Fitting an antibody to a charged helix and its neighbouring loops

How do you grip a surface where acids, bases and aromatic rings sit side by side? This site, on a bacterial polymerase beta nucleotidyltransferase domain-containing protein, combines a charge-rich helix with proline-bearing loops. A binder has to pair charges and cover greasy patches without stranding polar groups away from water.

Target sequence: MRPPISNEVVDQEIGKAVDFLSHWPGVRRIWLFGSAAKGRRLDWRSDLDFAVEGMSSNERYRAWSELDERMRIPIDLVLLETADPAVRAEVLRWGKLLYEA

Starting antibody Fv: VH: DVQLQESGPSLVKPSQTLSLTCSVTGDSITNGRWSWIRKFPGNRLEYMGYVADEEYTYYNPSLKSRISITRDTSKNQYYLDLNSVTTEDTATYYCANWGVLYWGQGTLVTVSA VL: DIVLTQSPATLSVTPGNSVSLSCRASQSIDIPVHWYQQKSHESPRLLIKYASELMSGIPSRFSGSGSGTDFTLSINSVETEDFGMYFCQQKEKNSATFGGGTKLEIK

Predicted structure:
Amino acid sequence: MRPPISNEVVDQEIGKAVDFLSHWPGVRRIWLFGSAAKGRRLDWRSDLDFAVEGMSSNERYRAWSELDERMRIPIDLVLLETADPAVRAEVLRWGKLLYEA
Amino acid sequence: DVQLQESGPSLVKPSQTLSLTCSVTGDSITNGRWSWIRKFPGNRLEYMGYVADEEYTYYNPSLKSRISITRDTSKNQYYLDLNSVTTEDTATYYCANWGVLYWGQGTLVTVSA
Amino acid sequence: DIVLTQSPATLSVTPGNSVSLSCRASQSIDIPVHWYQQKSHESPRLLIKYASELMSGIPSRFSGSGSGTDFTLSINSVETEDFGMYFCQQKEKNSATFGGGTKLEIK
């Protein structure tokens, strides 16, 4: 049995990610998607899934890695422009828009 | 200007618990994840694990039942406990942030009778 | 499980000459490796992030390249202060993997 991560910790980490990503050159929009966006309880095996629009494709792994270094919860980072069509559809349909420039 | 400093005993007897402290300045340990890494004689490096929260840790499977990494946010410190040590646990122990960008100076721990 | 294999294990060089150190991953990696230098009795020092991004304060004679499985650290015109151990490191979701190291020593 593993306790879920508190909603307060999750909210703090989402806020941190938005603050970081919104200052990355070119970023226009940021979404949360996946389990956290659907309101599911997160646990120690969970990731926070973010999608961004506007970031240069050759910077994704750098942005991911540097953000991940600051996070208590592991993250995934997807560029909306190059995402697999199923992921893009999920983000646009079910994602929670967190930031728009 | 994040600084990490290891402290603890330099000599531990076999079967005992090796306990080390990492003191962090220049950042709060509530920001991100904080690691222990060790270097064996012969220069092999092994990532041991991290703590992100009291209930959110990762441990190298090779150490799984013997290792515990905990923290005390009021002291801005985190800790390594390695149980049931043998001479094969003799190594220099480093604390480091999760990104492995900042390392402590390292502390040599010798396990011998 | 990703294994990083560094070669050669030891590389002897006369100061002024150039060298290349190899780091090979057992499978393709998304985040390019980082390179560290460690001199005797010191902590590792980060030289290069993401295969090719030189850290501030590191001499320009150091450079890195590679992607996927094959990564190279190059030192153009080796200086005496460059001798020591060099490690590549790969970041995974929850762990870090280090190569076995290359010892750079005076010929």
């Amino acid at each position: 049995m593993r306790p879920p991560i508190s909603n307060e910790v999750v909210d703090q980490e989402i806020g941190k990610a938005v603050d970081f990503l919104s200052h990355w050159p070119g970023v226009r929009r940021i979404w949360l998607f996946g389990s956290a966006a659907k309101g599911r309880r997160l646990d120690w095996r969970s990731d926070l899934d973010f999608a961004v629009e506007g970031m240069s494709s050759n910077e994704r792994y750098r942005a991911w890695s540097e953000l991940d270094e600051r996070m208590r919860i592991p993250i995934d980072l997807v560029l909306l422009e190059t995402a697999d069509p199923a992921v893009r559809a999920e983000v646009l349909r079910w994602g929670k828009l967190l930031y728009e420039a | 200007d994040v600084q990490l400093q290891e402290s603890g005993p330099s000599l531990v007897k076999p079967s005992q618990t090796l306990s080390l402290t990492c003191s962090v300045t220049g950042d709060s340990i509530t920001n991100g994840r904080w690691s222990w890494i060790r270097k064996f004689p012969g220069n092999r490096l092994e990532y041991m694990g991290y703590v992100a929260d009291e209930e959110y840790t990762y441990y190298n499977p090779s150490l799984k039942s013997r290792i515990s990494i905990t923290r005390d946010t009021s002291k801005n410190q985190y800790y390594l406990d390695l149980n049931s040590v043998t001479t094969e646990d003799t190594a220099t122990y480093y604390c480091a942030n999760w990104g492995v960008l900042y390392w402590g100076q390292g502390t040599l721990v010798t396990v011998s009778a | 499980d990703i294994v990083l294999t560094q070669s050669p294990a030891t590389l002897s060089v006369t100061p002024g000459n150039s060298v290349s150190l190899s780091c090979r991953a057992s499978q393709s990696i998304d985040i390019p490796v980082h390179w560290y230098q460690q001199k005797s009795h010191e902590s590792p020092r980060l030289l290069i992030k993401y295969a090719s991004e030189l850290m501030s304060g590191i001499p320009s004679r150091f450079s890195g390249s590679g992607s996927g499985t094959d990564f190279t650290l190059s030192i153009n015109s080796v200086e005496t202060e460059d001798f020591g151990m060099y490690f590549c490191q790969q970041k995974e979701k929850n762990s870090a993997t280090f190569g076995g190291g290359t010892k750079l020593e005076i010929k």

Structures and changes in binding here are all computed, not measured. Antibody residues carry HC (heavy chain) or LC (light chain), and unlabelled residues are the target's. Numbering runs sequentially along each chain, with no antibody scheme.

At the start, the light chain lies along the helix from R60 to E69, while the heavy chain reaches D68, the loop from M71 to P74, and loop residues P3, I5 and W44.

Design 1. Problem: HC A52I + LC K91N would impair predicted recognition of the target. True? Solution: True, severely, with no reliable pose. In CDR-L3, LC K91 ordinarily rests on W64, hydrogen-bonds to S65 and forms salt bridges with D68 and E69. Short, neutral asparagine cannot supply that charge, and isoleucine may crowd R72, which HC A52 in CDR-H2 lies against. Either could be responsible.

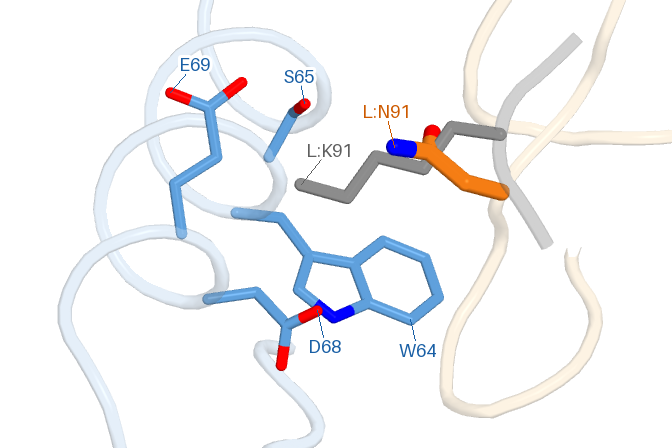
LC K91N with W64, S65, D68 and E69, showing the old side chain in gray, the new in orange and target residues in blue. Here and below, any dashes link polar atoms that lie close in one sampled model; the description keeps to bonds found in a majority of the models.

Design 2. Problem: Is LC I31L predicted to be a poorer binder than the best design so far? Solution: No, an equivalent one. In CDR-L1, isoleucine leans on W64, and leucine touches Y61 and S65 as well. The two similarly sized hydrocarbons seem to serve equally, and isoleucine stays.

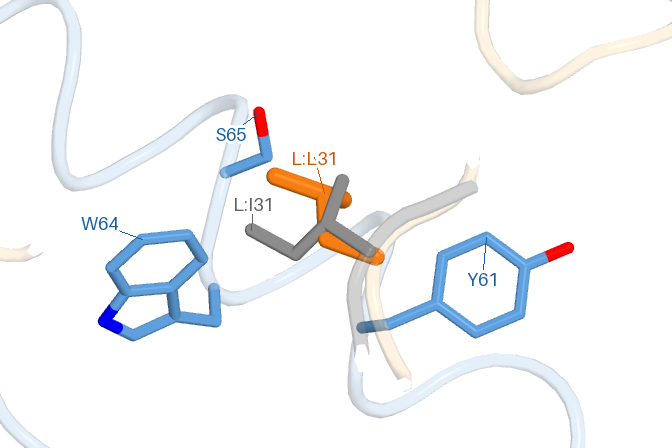
LC I31L with Y61, W64 and S65.

Design 3. Problem: Would HC G32W + HC A52E bind better or worse in the model? Solution: Far worse, and the antibody cannot be placed with confidence. HC G32 in CDR-H1 only grazes K16 and R70 through R72. Glutamate replacing HC A52 could in principle pair with R72, but both mutations add bulk near that residue, where room may be short.

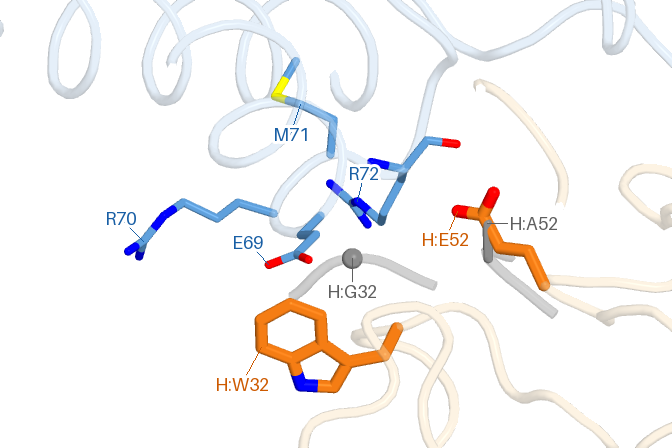
HC G32W + HC A52E with E69, R70, M71 and R72.

Design 4. Problem: HC G32P + HC G99N would weaken predicted recognition. True? Solution: True, it weakens. Proline just brushes E69. In CDR-H3, asparagine turns glycine's faint contact with E69 into packing and a hydrogen bond, and HC D53 gains contact with W44. However, LC K91 loses its E69 salt bridge, HC R33 its bond to the M71 backbone, and HC Y56 its contact with I5. The losses apparently outweigh the gains.

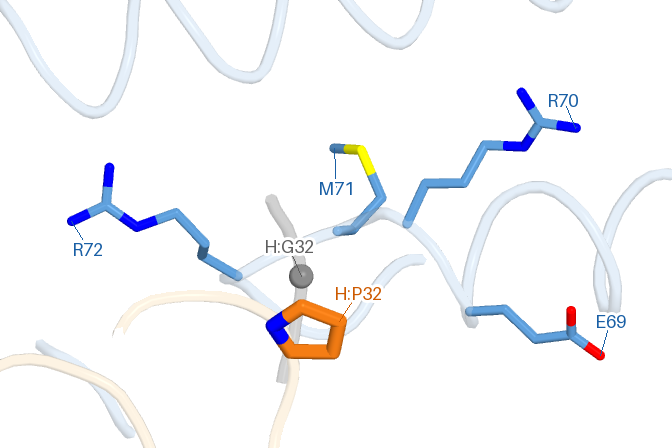
HC G32P with E69, R70, M71 and R72.

Design 5. Problem: Is HC R33N expected to bind more poorly than the best design so far? Solution: Yes, much more poorly, with no dependable pose. This CDR-H1 arginine forms a salt bridge with D68, hydrogen-bonds to the backbone of D68 and M71, and lies against R72. Asparagine can donate hydrogen bonds, but probably lacks the necessary reach and charge.

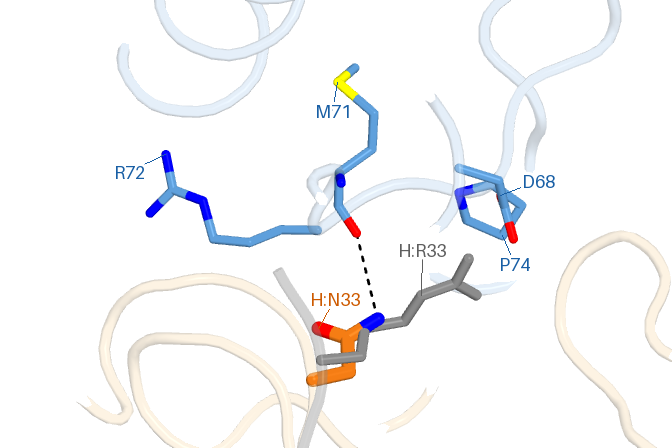
HC R33N with D68, M71, R72 and P74.

Design 6. Problem: Does HC D53N + HC G99R make predicted binding better or worse? Solution: Far worse, leaving no credible complex to inspect. HC D53 in CDR-H2 only skims R72, and HC G99 skims E69. Arginine beside glutamate sounds attractive, but so large a side chain may not fit. The other mutation's share is unknown.

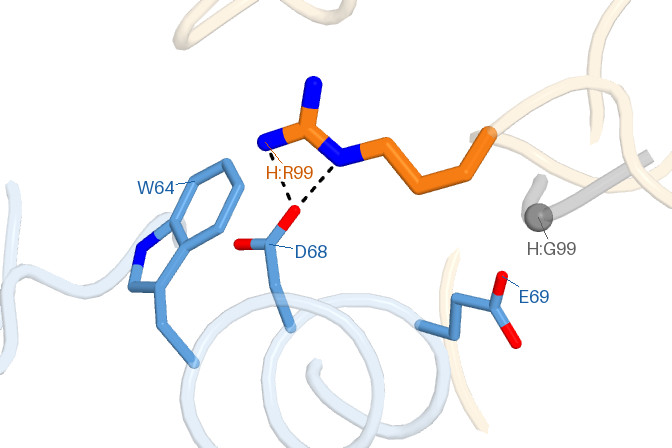
HC G99R with W64, D68 and E69.

Design 7. Problem: HC R33G would harm recognition in the model. True? Solution: True, and badly; again no pose is trustworthy. Glycine removes the side chain that engages D68, M71 and R72. Since asparagine also fares badly, the likeliest cause is the missing arginine itself.

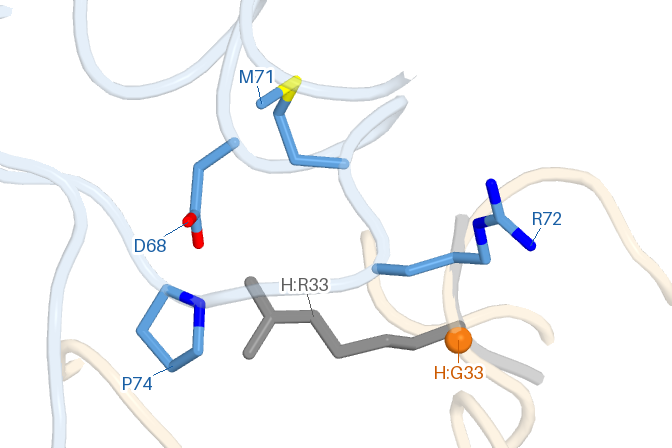
HC R33G with D68, M71, R72 and P74.

Design 8. Problem: Is HC D53T a poorer predicted binder? Solution: No, a better one, and it becomes the best design so far. Threonine, like aspartate, hardly meets R72, so local contacts do not explain the gain. Across the interface, LC Y50 acquires a hydrogen bond to E66, which may reflect a small shift in how the antibody sits.

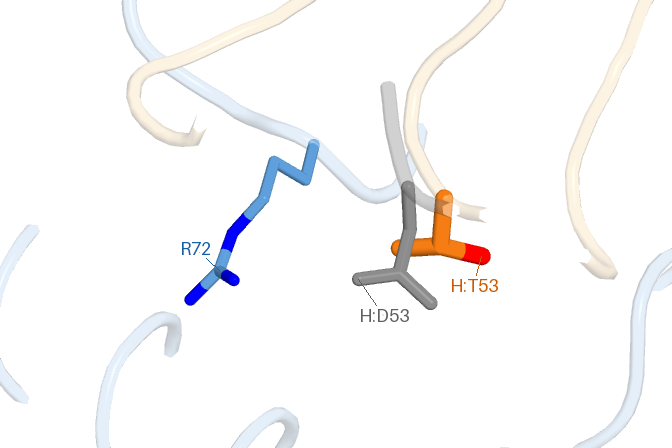
HC D53T with R72.

Design 9. Problem: Would LC N94H be expected to bind better or worse than the best design so far? Solution: Neither; about the same. In CDR-L3, histidine settles against P74, which asparagine only grazes. Aromatic rings often suit proline, but this contact brings no clear benefit and the mutation is set aside.

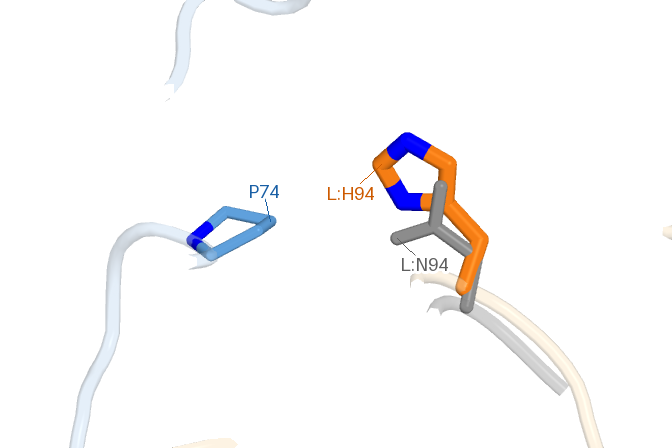
LC N94H with P74.

Design 10. Problem: HC E55D + LC Y50M would impair computed recognition. True? Solution: True, by a wide margin. In CDR-H2, the shorter aspartate nearly loses glutamate's contact with P3. In CDR-L2, methionine still covers Y61, R62 and S65, but has no hydroxyl to keep tyrosine's hydrogen bonds to S65 and E66. The salt bridges from LC K49 to E66 and LC K91 to E69 also vanish. Both mutations plausibly cost something.

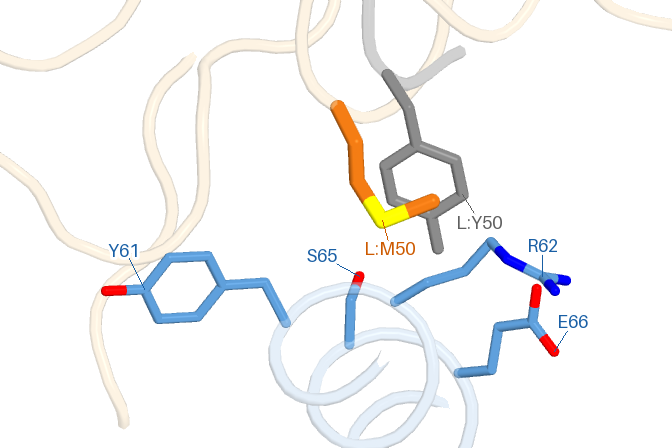
LC Y50M with Y61, R62, S65 and E66.

Design 11. Problem: Is HC R33T + LC P32I predicted to be a poorer binder? Solution: Yes, far poorer, with no convincing placement. Threonine is short and uncharged, so HC R33's hold on D68 and the loop through P74 is probably lost again. Replacing LC P32, which rests on Y61 from CDR-L1, may add to the damage.

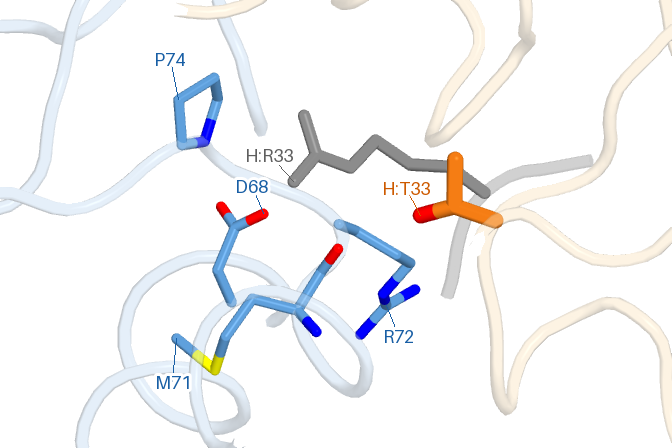
HC R33T, laid onto the earlier design's pose, with D68, M71, R72 and P74.

Design 12. Problem: Would HC T57I + LC N94H bind better or worse in the model? Solution: Better, and both mutations carry forward. HC T57 in CDR-H2 has no lasting target contact, whereas isoleucine hydrogen-bonds to R2 through its own backbone, and HC E55 gains contact with P4. LC H94, like the asparagine, only brushes P74. Because LC N94H alone makes little difference, HC T57I is the likely contributor, perhaps by repositioning its loop.

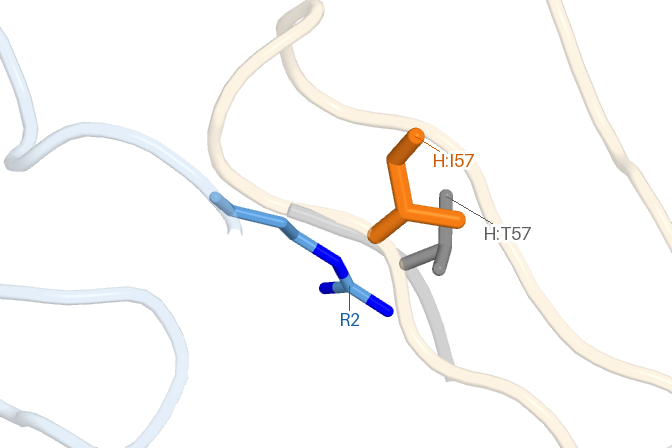
HC T57I with R2.

Design 13. Problem: HC Y50K + HC G99S would reduce predicted recognition. True? Solution: True, sharply. Lysine gives up the light touch of HC Y50, in CDR-H2, on P74, while serine presses closer to E69 than glycine does. HC R33 loses contact with P74, HC E55 with P4, and HC Y56 its hydrogen bond to the W44 backbone. The tyrosine may support its neighbours, though the serine could also be the cause.

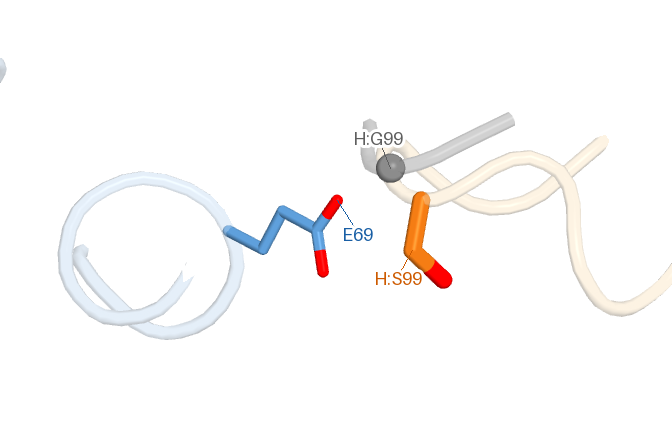
HC G99S with E69.

Design 14. Problem: Is HC T53D + HC W98Y expected to be a poorer binder than the best design so far? Solution: Yes, considerably. In CDR-H3, tyrosine keeps tryptophan's contact with E69 but not its hydrogen bond to D68, perhaps because its donor sits differently. The aspartate, still just skimming R72, undoes the gain of design 8, and the HC R33 contact with P74 and HC E55 contact with P4 disappear. The blame cannot be divided.

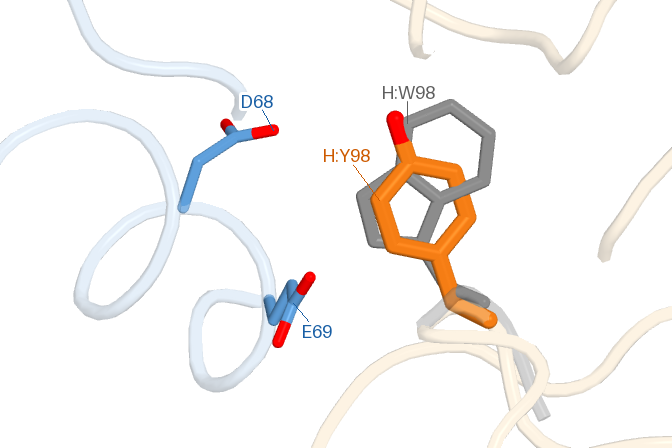
HC W98Y with D68 and E69.

Design 15. Problem: Would HC L101Q + LC D30E bind better or worse, as computed? Solution: Better, and both are kept. In CDR-L1, glutamate preserves aspartate's salt bridge with R60 and also lies against W64, plausibly thanks to its extra methylene. Neither HC L101 nor its glutamine replacement in CDR-H3 steadily touches the target, but an indirect contribution remains possible.

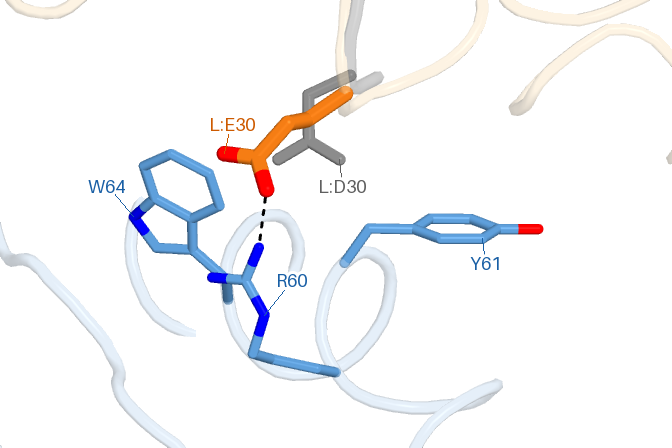
LC D30E with R60, Y61 and W64.

Design 15 is the overall best, combining HC D53T + HC T57I + HC L101Q + LC D30E + LC N94H. Its modelled interface is confident, and it is predicted to bind far better than the start.

Final sequence: VH: DVQLQESGPSLVKPSQTLSLTCSVTGDSITNGRWSWIRKFPGNRLEYMGYVATEEYIYYNPSLKSRISITRDTSKNQYYLDLNSVTTEDTATYYCANWGVQYWGQGTLVTVSA VL: DIVLTQSPATLSVTPGNSVSLSCRASQSIEIPVHWYQQKSHESPRLLIKYASELMSGIPSRFSGSGSGTDFTLSINSVETEDFGMYFCQQKEKHSATFGGGTKLEIK

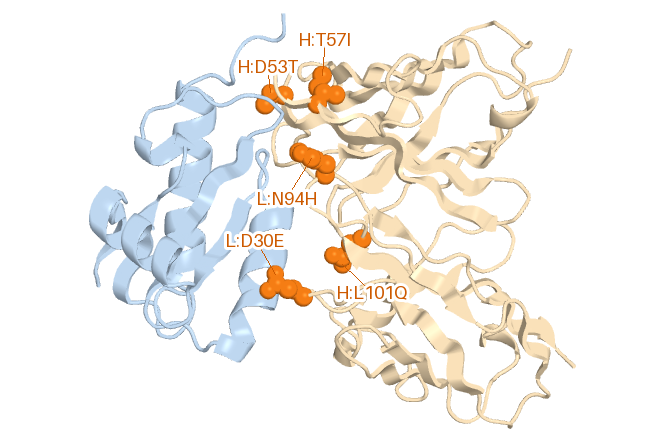
The whole final complex, with the target pale blue, the binder pale orange and side chains that differ from the start as orange spheres.

What does this target want? The predictions most clearly favor a long, positive arginine at HC 33, holding D68 and the M71 backbone. They also favor matched charges: LC K49 and LC K91 for the acidic E66 and E69, LC K93 for D47, and glutamates at LC 30 and LC 53 for R60 and R62.

Aromatics that can donate hydrogen bonds carry much of the rest: LC Y50 at S65 and E66, HC W98 at D68, and HC Y56 across W44 and P74. Isoleucine or leucine at LC 31 suits W64, while threonine at HC 53 and isoleucine at HC 57 seem to help through loop placement.

Above all, the predictions argue against replacing HC R33. They also discourage enlarging HC G32, HC A52 or HC G99, and swapping out LC K91, HC W98, HC E55, HC Y50 or LC Y50, although that evidence comes only from paired mutations.